Side-chain changes in a minibinder directed at an archaeal PIN domain

The starting design is a 90-residue minibinder with three helices, modelled against a PIN domain-containing protein from a Candidatus Woesearchaeota archaeon.

Target sequence: MNYFFDTYALIELIEGNEQYKKYFSETVITLRDNLAEMYYFLLKTYGEKKALFYCEKFSRIVVDFPLSAISKAMLFRYANKKKKLSYIDSFGYTYALEHDLAFVTGDRAFKGMKNVEIVR

Starting design: MSDKPYAEMTSAEKVQFWKEELGEAARAGRLSPEVQRRLARLFAAADRILARQARRGSDAPYTPEEARELSRILSKLALLDVTHNNPPIR

Co-folded model of the target and the binder:
């Protein structure tokens, strides 16, 4: 099974959440924007040295988000504007859906959506 | 050894980078025997492609199929690193 980790999932993996151990034998990818969001969180919480270390390490599982995918992501965000989804989550989720990946998140706003695994 | 950023490395340099990085993890006992077998297969597959390219000449391009397979192998190596070679953040 192939998985897309949003920023929440990346941080939980790094912080050793046992609910994420099942993904250790699986394929996981993310986007550059999720990495940027992770970097900022790690910078605030653990300092620049650790933020740089994990950002460099996780940069190697980042995939490109093509410009042609912007319209689908933004239409999705607009159609779901009541959920107040971020641009980054909209990019991540629609990328995951397009590539038949399971979108792994802690955000309950995605409950009931196709291809979603909510893991806290 | 080059201090070149990973993104600037050639495919051959990236394969060597992973052999060093994940080989050290294996010697340190951080990787299970199953993960080590997966690594060996990925490195063998990468080495076959690199050898075929080298036989055509050091400047020869990879075929489209070779480039796709190398990209797939490198992605799997990076994933093994982030899932199986992660020190505790604390």
């Amino acid at each position: 099974m192939n998985y897309f980790f949003d920023t929440y999932a990346l941080i939980e993996l790094i912080e050793g959440n046992e609910q994420y151990k099942k993904y250790f034998s699986e394929t996981v990818i993310t986007l550059r924007d999720n990495l940027a969001e992770m970097y900022y969180f790690l910078l605030k919480t653990y300092g620049e040295k650790k933020a740089l270390f994990y950002c460099e390490k996780f940069s190697r599982i980042v995939v490109d988000f093509p410009l042609s995918a912007i319209s689908k992501a933004m239409l999705f965000r607009y159609a779901n504007k009541k959920k107040k989804l971020s641009y980054i989550d909209s990019f991540g989720y629609t990328y995951a859906l397009e590539h038949d990946l399971a979108f792994v998140t802690g955000d309950r706003a995605f409950k009931g959506m196709k291809n979603v695994e909510i893991v806290r | 050894m080059s201090d070149k950023p990973y993104a600037e490395m050639t495919s051959a340099e990236k394969v060597q980078f992973w052999k060093e990085e994940l080989g050290e993890a294996a010697r340190a006992g951080r990787l299970s025997p199953e993960v080590q077998r997966r690594l060996a297969r990925l490195f063998a597959a990468a080495d076959r492609i690199l050898a075929r390219q080298a036989r055509r000449g050091s400047d020869a391009p990879y075929t489209p199929e070779e480039a796709r397979e190398l990209s797939r192998i490198l992605s799997k190596l990076a994933l093994l690193d982030v899932t199986h070679n992660n020190p505790p953040i604390r």

The binder rests mainly on its third helix and the tail that follows. Its Leu79, Val82, Thr83 and His84 cover a largely hydrophobic surface that includes target Phe24, Val28 and Phe58, while its Asp81 forms a salt bridge with target Lys57. In the tail, binder Ile89 lies among target Ile14, Glu15, Tyr46 and Tyr54. Binder Tyr6, Phe17, Trp18 and Ala78 gather around target Arg60.

All structures and effects described here are model predictions, plausible but unverified by experiment. Every change is made in the binder, and each design is compared with the parent sequence, meaning the best one up to that point.

(1) Arg72Glu is evaluated for its effect on binding, and the prediction is favorable. Arg72, in the third helix, has no stable partner on the target, whereas glutamate forms a hydrogen bond with target Asn2. A carboxylate is a good acceptor for an amide donor, which may account for the gain. The change is carried forward.

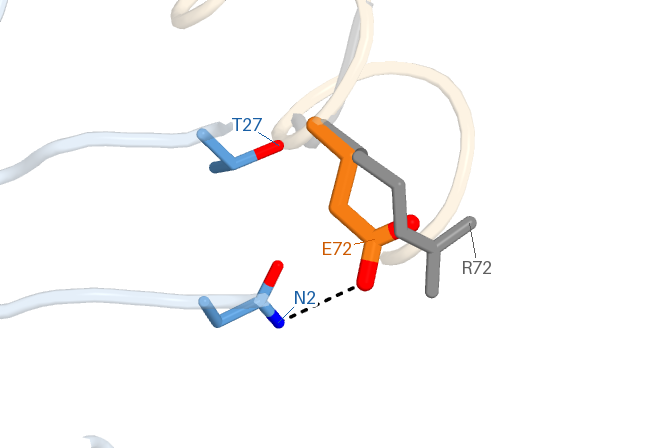
Arg72Glu near target Asn2 and Thr27, with the old binder laid onto the new pose, the old side chain gray, the new one orange and target residues blue. Here and below, any dashes link polar atoms that lie close in one sampled model; some don't hold up in repeat predictions, and the text doesn't count them.

(2) As a result of Trp18Phe + Asn86Tyr, predicted affinity is gained. In the first helix, the smaller Phe18 gives up most of tryptophan's contact with target Arg60. In the tail, Tyr86 lies against target Phe53 and Lys57, as asparagine does, and adds a hydrogen bond to that lysine. The tail also trades backbone hydrogen bonds to target Tyr54 and Lys50 for one between binder Ile89 and target Ile14. An aromatic ring with a polar tip plausibly suits position 86, although the two changes cannot be separated. Both are kept.

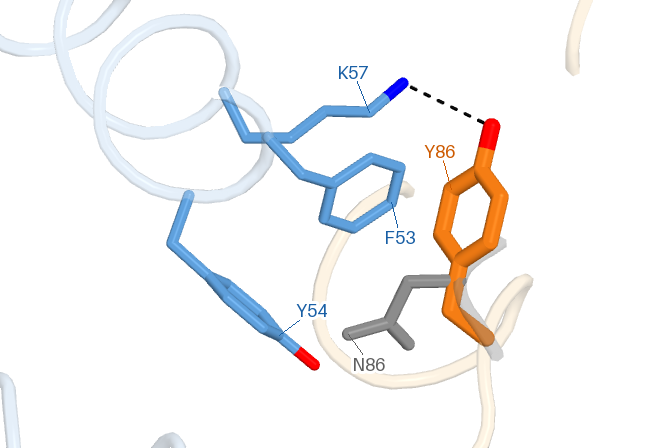
Asn86Tyr with target Phe53, Tyr54 and Lys57.

(3) Predicted affinity after Tyr86Leu is sharply reduced. Leucine contacts target Tyr54 and Lys57, but loses both the packing against target Phe53 and the hydrogen bond to the lysine. The tail regains backbone hydrogen bonds, while binder Glu72 and Lys76 lose contacts farther away. Hydrophobicity alone seems a poor substitute for tyrosine's ring and hydroxyl, and Tyr86 stays.

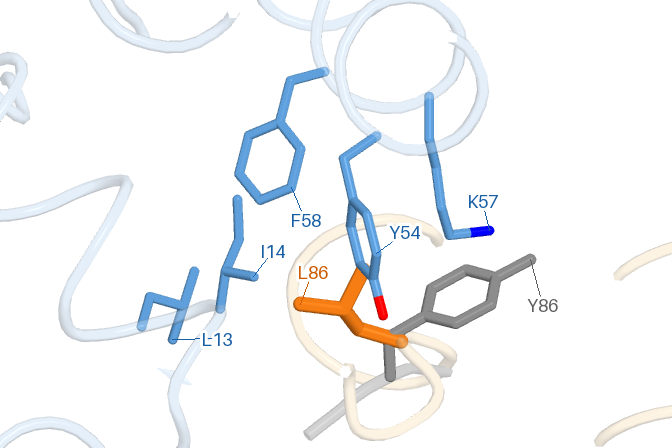
Tyr86Leu with target Leu13, Ile14, Tyr54, Lys57 and Phe58, the old binder laid onto the new pose.

(4) Here His84Gln is examined, and modelled binding is greatly enhanced by it. Histidine, near the end of the third helix, rests against target Phe24, whereas glutamine only grazes it. No new contact explains so large a gain, though a flexible, neutral amide may be easier to accommodate beside this ring. Gln84 enters the parent sequence.

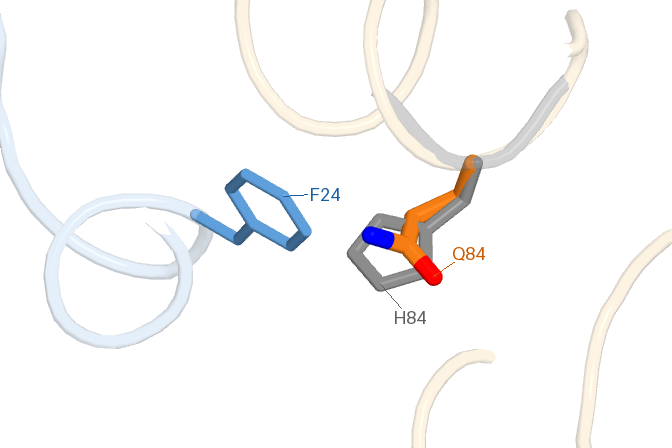
His84Gln beside target Phe24.

(5) Phe17Met + Leu79Phe is evaluated, and the prediction for binding is strongly unfavorable. Met17 preserves the contact with target Arg60. Leu79 sits on target Phe24 and Val28, and phenylalanine additionally reaches target Phe5, Leu13, Tyr23 and Ile61. However, binder Ser75 loses its hydrogen bond to the backbone of target Val28. The larger ring may displace the third helix despite its wider contacts, though Met17 could also contribute. Neither change is kept.

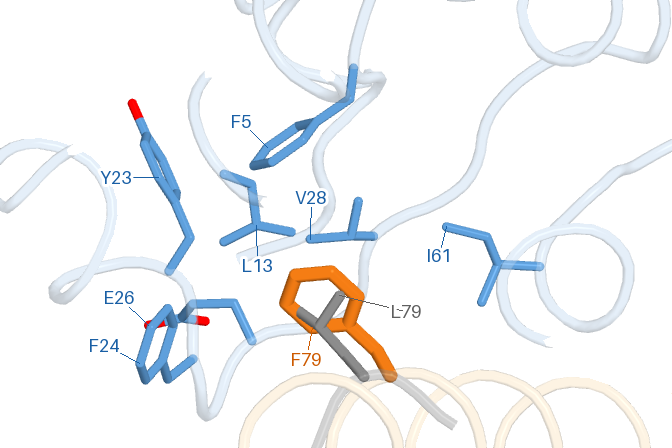
Leu79Phe among target Phe5, Leu13, Tyr23, Phe24, Glu26, Val28 and Ile61.

(6) As a result of Glu21Asp, computed affinity is neither clearly gained nor lost. Glu21, in the first helix, only brushes target Lys57, and the shorter aspartate makes no lasting contact. With the charge preserved, there is apparently little to lose in this setting. The parent sequence retains glutamate.

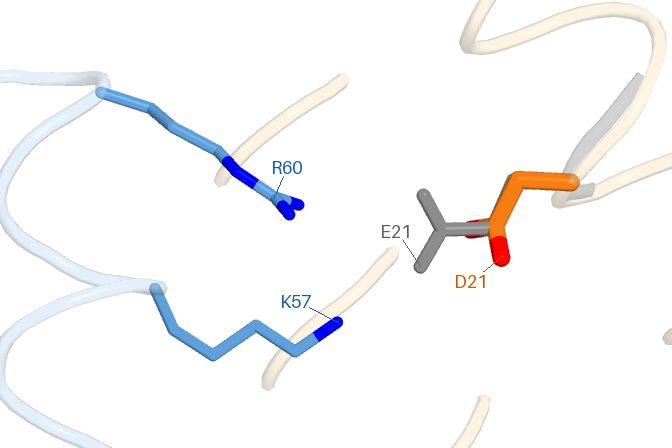
Glu21Asp near target Lys57 and Arg60.

(7) Expected affinity after Leu39Val is essentially unchanged. This position in the second helix has no consistent contact with the target as either residue, and the binder seems to tolerate the smaller hydrophobic side chain. The design does not replace the parent sequence.

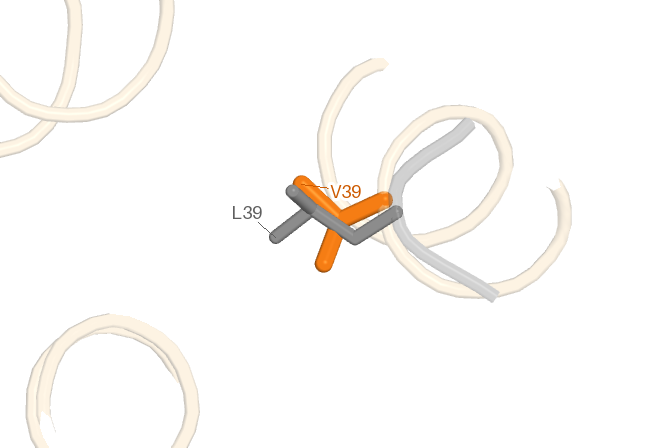
Leu39Val, with no target residue close enough to be drawn.

(8) Here Phe17Leu + Leu39Val + Asp59Gly + Asn85Leu is examined, and predicted binding is enhanced. Leu17 largely withdraws from target Arg60, while neighbouring binder Phe18 comes to lie against it. Binder positions 39, 59 and 85, in the second helix, a loop and the third helix respectively, have no stable target contact before or after. Repacking around the arginine is one possible cause, and an effect on the binder's own fold is another. Only Leu39Val has been tried alone, with little effect, so no single change earns the credit. All four are carried forward.

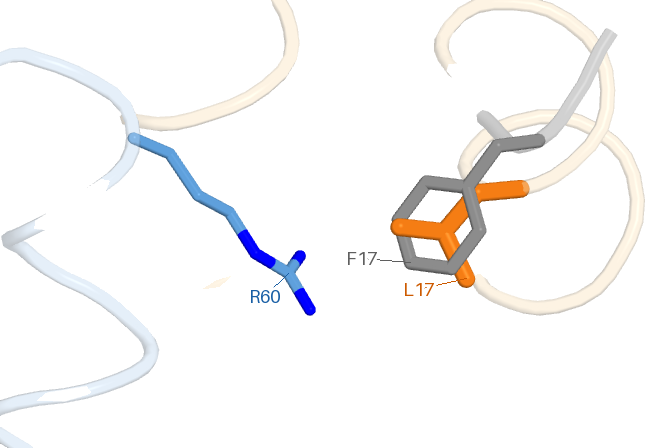
Phe17Leu beside target Arg60.

(9) Tyr6Lys + Phe18Tyr + Tyr86Ile + Arg90Lys is evaluated for binding, and the computed verdict is strongly unfavorable. In the parent sequence, Tyr6 and Phe18 flank target Arg60, Tyr86 engages target Phe53 and Lys57, and Arg90 skims target Glu15 and Tyr46. The new design cannot be placed reliably on the target, so its contacts are unknown. Removing Tyr86 is a reasonable suspect given design 3, and Lys6 might repel the target arginine. The set is discarded.

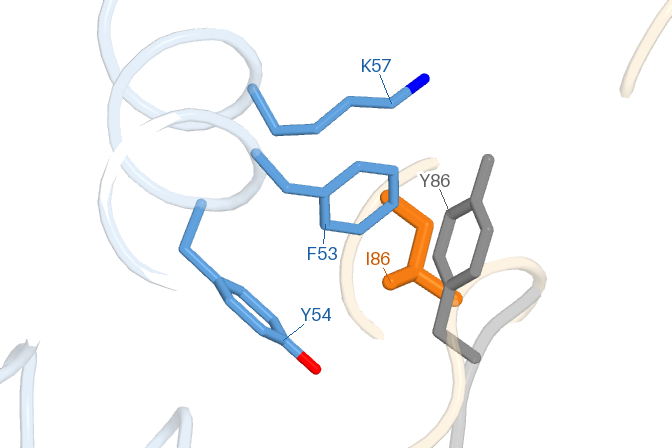
Tyr86Ile with target Phe53, Tyr54 and Lys57.

(10) With Ile89Leu, little affinity is predicted to be gained or lost. Both tail residues nestle among target Ile14, Glu15, Tyr46, Lys50 and Tyr54, and both form a main-chain hydrogen bond with target Ile14. Binder Ala78 loses its contact with target Arg60 at no evident cost. The pocket appears to accept either branching pattern in an aliphatic side chain of this size. Ile89 is retained.

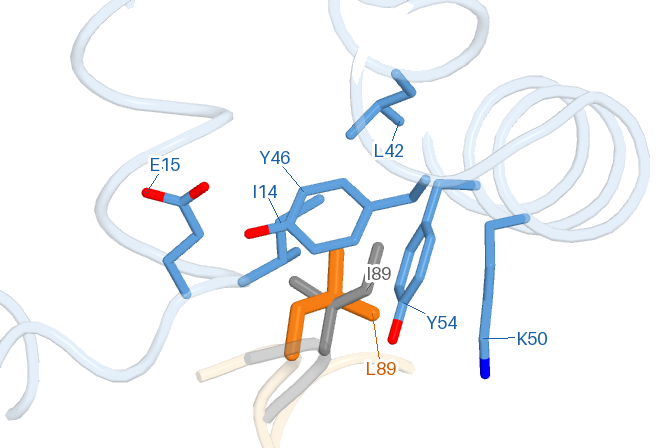
Ile89Leu among target Ile14, Glu15, Leu42, Tyr46, Lys50 and Tyr54.

(11) Modelled affinity after Phe18Tyr is about the same. Phenylalanine's packing against target Arg60 gives way to a hydrogen bond from tyrosine, while binder Glu21 and Asp81 lose their salt bridges to that arginine. The new polar interaction may simply offset those it replaces. This also suggests that Phe18Tyr alone does not explain design 9. Phe18 stays.

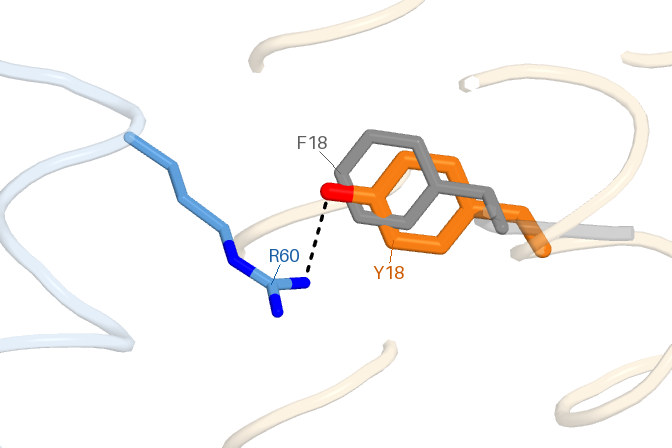
Phe18Tyr beside target Arg60.

(12) Here Pro88Ala + Ile89Lys is examined, and computed binding is greatly diminished. Alanine keeps little of proline's contact with target Gly16. Lys89 holds neither the packing of isoleucine nor its backbone hydrogen bond to target Ile14, and binder Tyr86 loses its hydrogen bond to target Lys57. A positive charge probably fits poorly in a largely hydrophobic pocket bordered by target Lys50, although removing a rigid proline could also loosen the tail. Neither change is adopted.

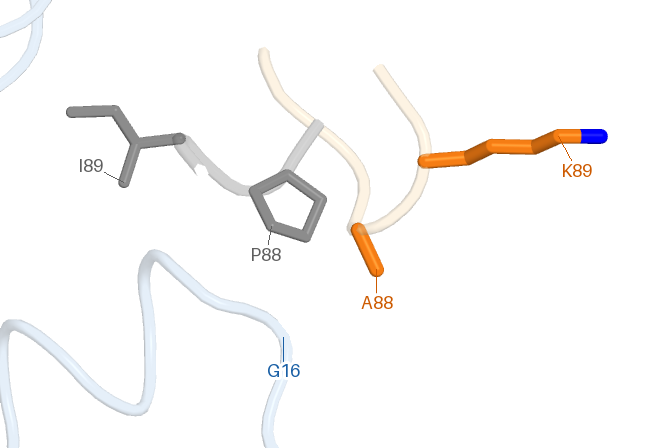
Pro88Ala + Ile89Lys near target Gly16, with the old binder laid onto the new pose.

(13) Lys76Tyr + Val82Trp is assessed, and its predicted effect on binding is strongly unfavorable. Both positions lie in the third helix. Tyr76 contacts target Ser25 and Glu26 in place of Glu26 and Thr27. Trp82 keeps valine's partners, target Tyr54, Lys57 and Phe58, and extends to target Leu13 and Ile14. Meanwhile, the hydrogen bond from binder Ser75 to target Val28 disappears, as does the salt bridge from binder Glu21 to target Lys57. As in design 5, added bulk may unseat the helix, but either change could be responsible. The parent sequence stands.

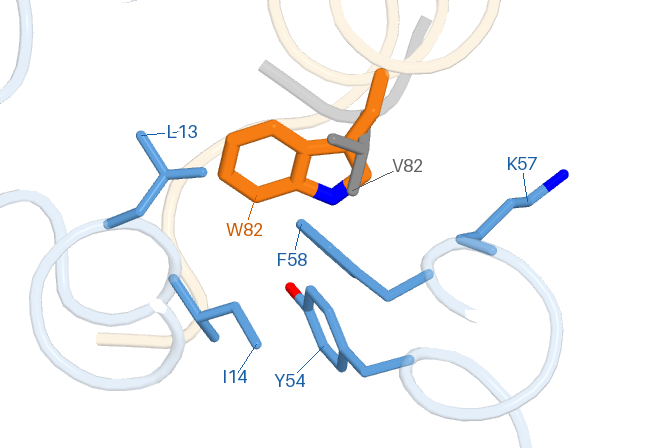
Val82Trp among target Leu13, Ile14, Tyr54, Lys57 and Phe58.

(14) As a result of Arg38Lys, expected affinity shows no clear gain or loss. From the second helix, either residue leans on target Ser25 and forms a hydrogen bond with it. Both are long, positively charged donors, which likely makes them interchangeable here. Arg38 is retained.

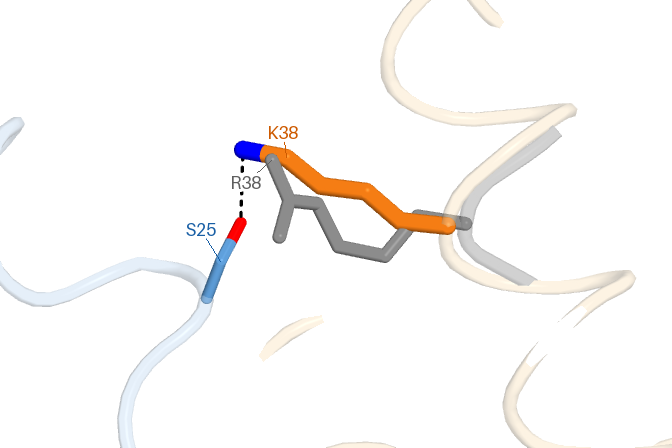
Arg38Lys beside target Ser25.

(15) Predicted affinity after Leu17Met + Arg38Asn + Glu72Ser + Leu80Pro is greatly reduced. Met17 makes fuller contact with target Arg60, Asn38 no longer reaches target Ser25, and Ser72 replaces packing against target Thr27 with a hydrogen bond. Pro80, like leucine, scarcely meets target Phe24, but proline lacks the backbone amide hydrogen that a helix needs. Contacts shift along the third helix, and binder Ser75 again loses its bond to target Val28. Helix distortion is a plausible cause, though the proline is not tested alone. None of the changes is kept.

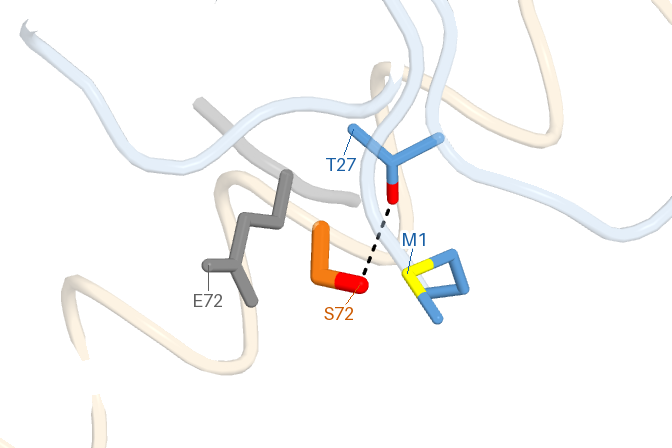
Glu72Ser near target Met1 and Thr27.

(16) Here Leu80His is examined, and modelled binding is severely diminished by it. Leucine makes only glancing contact with target Phe24, and histidine is similarly peripheral to target Phe24 and Ser25. Farther along, binder Tyr86 loses both its packing and its hydrogen bond with target Lys57. The local contacts do not explain this, but leucine may help hold the binder in a shape that positions the tail. Leu80 stays.

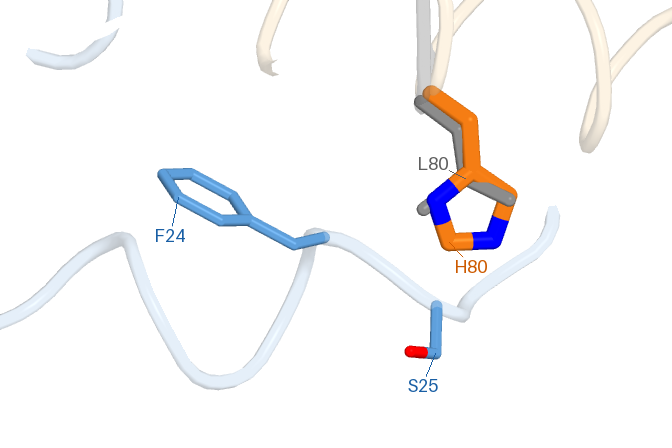
Leu80His near target Phe24 and Ser25.

(17) Thr83Ile + Arg90Phe is evaluated, and the binding prediction is strongly unfavorable. In the third helix, Ile83 keeps threonine's contact with target Phe24 but loses target Leu13. The terminal Phe90 settles against target Ile14 and Glu15, whereas arginine only brushes target Glu15 and Tyr46. Binder Tyr86 loses its packing with target Phe53 and its hydrogen bond to target Lys57, and binder Arg38 loses its bond to target Ser25. Either hydrophobic replacement might draw the interface out of its preferred arrangement. Both are dropped.

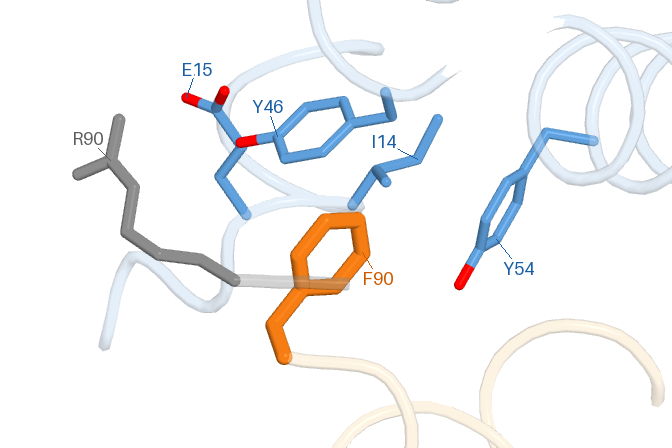
Arg90Phe with target Ile14, Glu15, Tyr46 and Tyr54.

(18) As a result of Gln84Lys, predicted affinity falls. Lysine lies against target Phe24, which glutamine hardly reaches. Histidine and lysine thus both make more contact with this ring and both fare worse, suggesting that a neutral polar residue that stays mostly clear of it is preferable. Gln84 is retained.

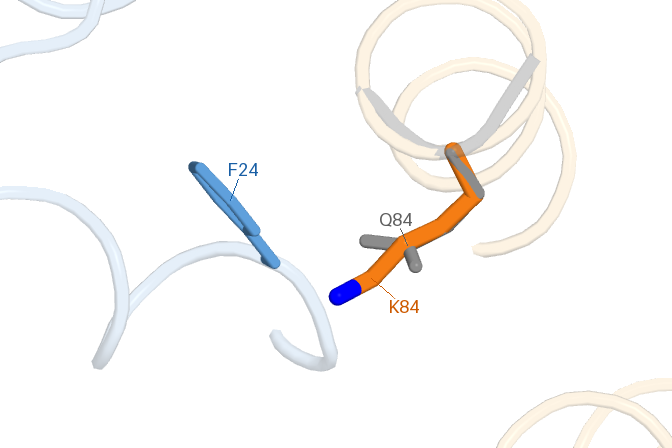
Gln84Lys beside target Phe24.

(19) Computed affinity after Ser75Tyr is essentially unchanged. Serine, in the third helix, forms a hydrogen bond with the backbone of target Val28, whereas tyrosine spreads over target Thr27, Ile29 and Ile61. The added packing appears to compensate for the missing bond, which is therefore probably not indispensable. The parent sequence keeps Ser75.

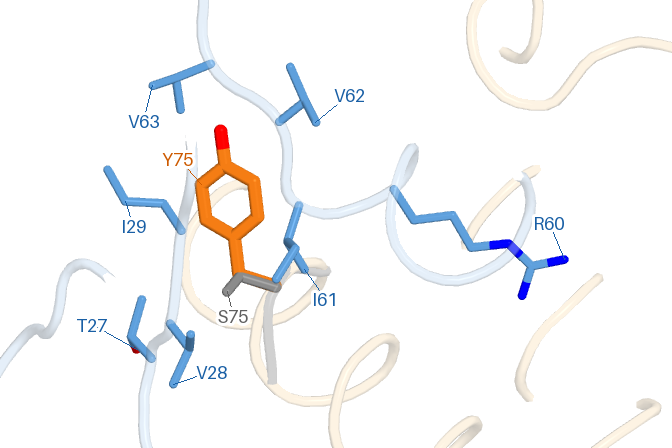
Ser75Tyr with target Thr27, Val28, Ile29, Arg60, Ile61, Val62 and Val63.

The best sequence overall is design 8, which differs from the start by Phe17Leu + Trp18Phe + Leu39Val + Asp59Gly + Arg72Glu + His84Gln + Asn85Leu + Asn86Tyr. It is predicted to bind far better than the starting design, and its interface is modelled with confidence.

Final design: MSDKPYAEMTSAEKVQLFKEELGEAARAGRLSPEVQRRVARLFAAADRILARQARRGSGAPYTPEEARELSEILSKLALLDVTQLYPPIR

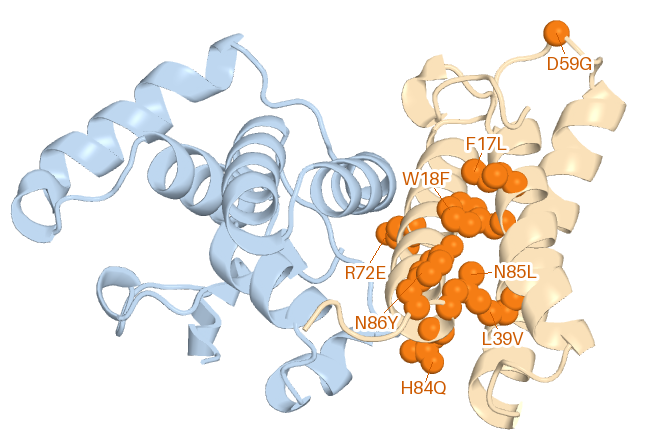
The whole final complex, with the target pale blue, the binder pale orange and side chains that differ from the start shown as orange spheres.

For this target, the predictions favor an interface carried by the binder's third helix and tail. Along the helix, moderately sized Leu79, Val82 and Thr83 cover the surface around target Phe24, Val28 and Phe58. Leucine at binder position 80 and glutamine at 84 are preferred despite making little direct contact. In the tail, position 86 favors tyrosine, which both packs against target Phe53 and Lys57 and hydrogen-bonds to the lysine. Position 89 accepts isoleucine or leucine in the pocket lined by target Ile14, Tyr46 and Tyr54.

Around this core, the favored design meets target Arg60 with aromatic residues at binder positions 6 and 18, and pairs target Lys57 and Arg60 with acids at 21 and 81. Glutamate is preferred to arginine at binder position 72, while 38 accepts arginine or lysine and 75 accepts serine or tyrosine.

The predictions argue against leucine at binder position 86, histidine at 80, and histidine or lysine at 84. Less certainly, because they occur only alongside other changes, they also disfavor large aromatics at 79 and 82, proline at 80, lysine at 89, and isoleucine at 83 together with phenylalanine at 90. Wider contact at one position appears to be worth little when it disturbs how the helix and tail sit on the target.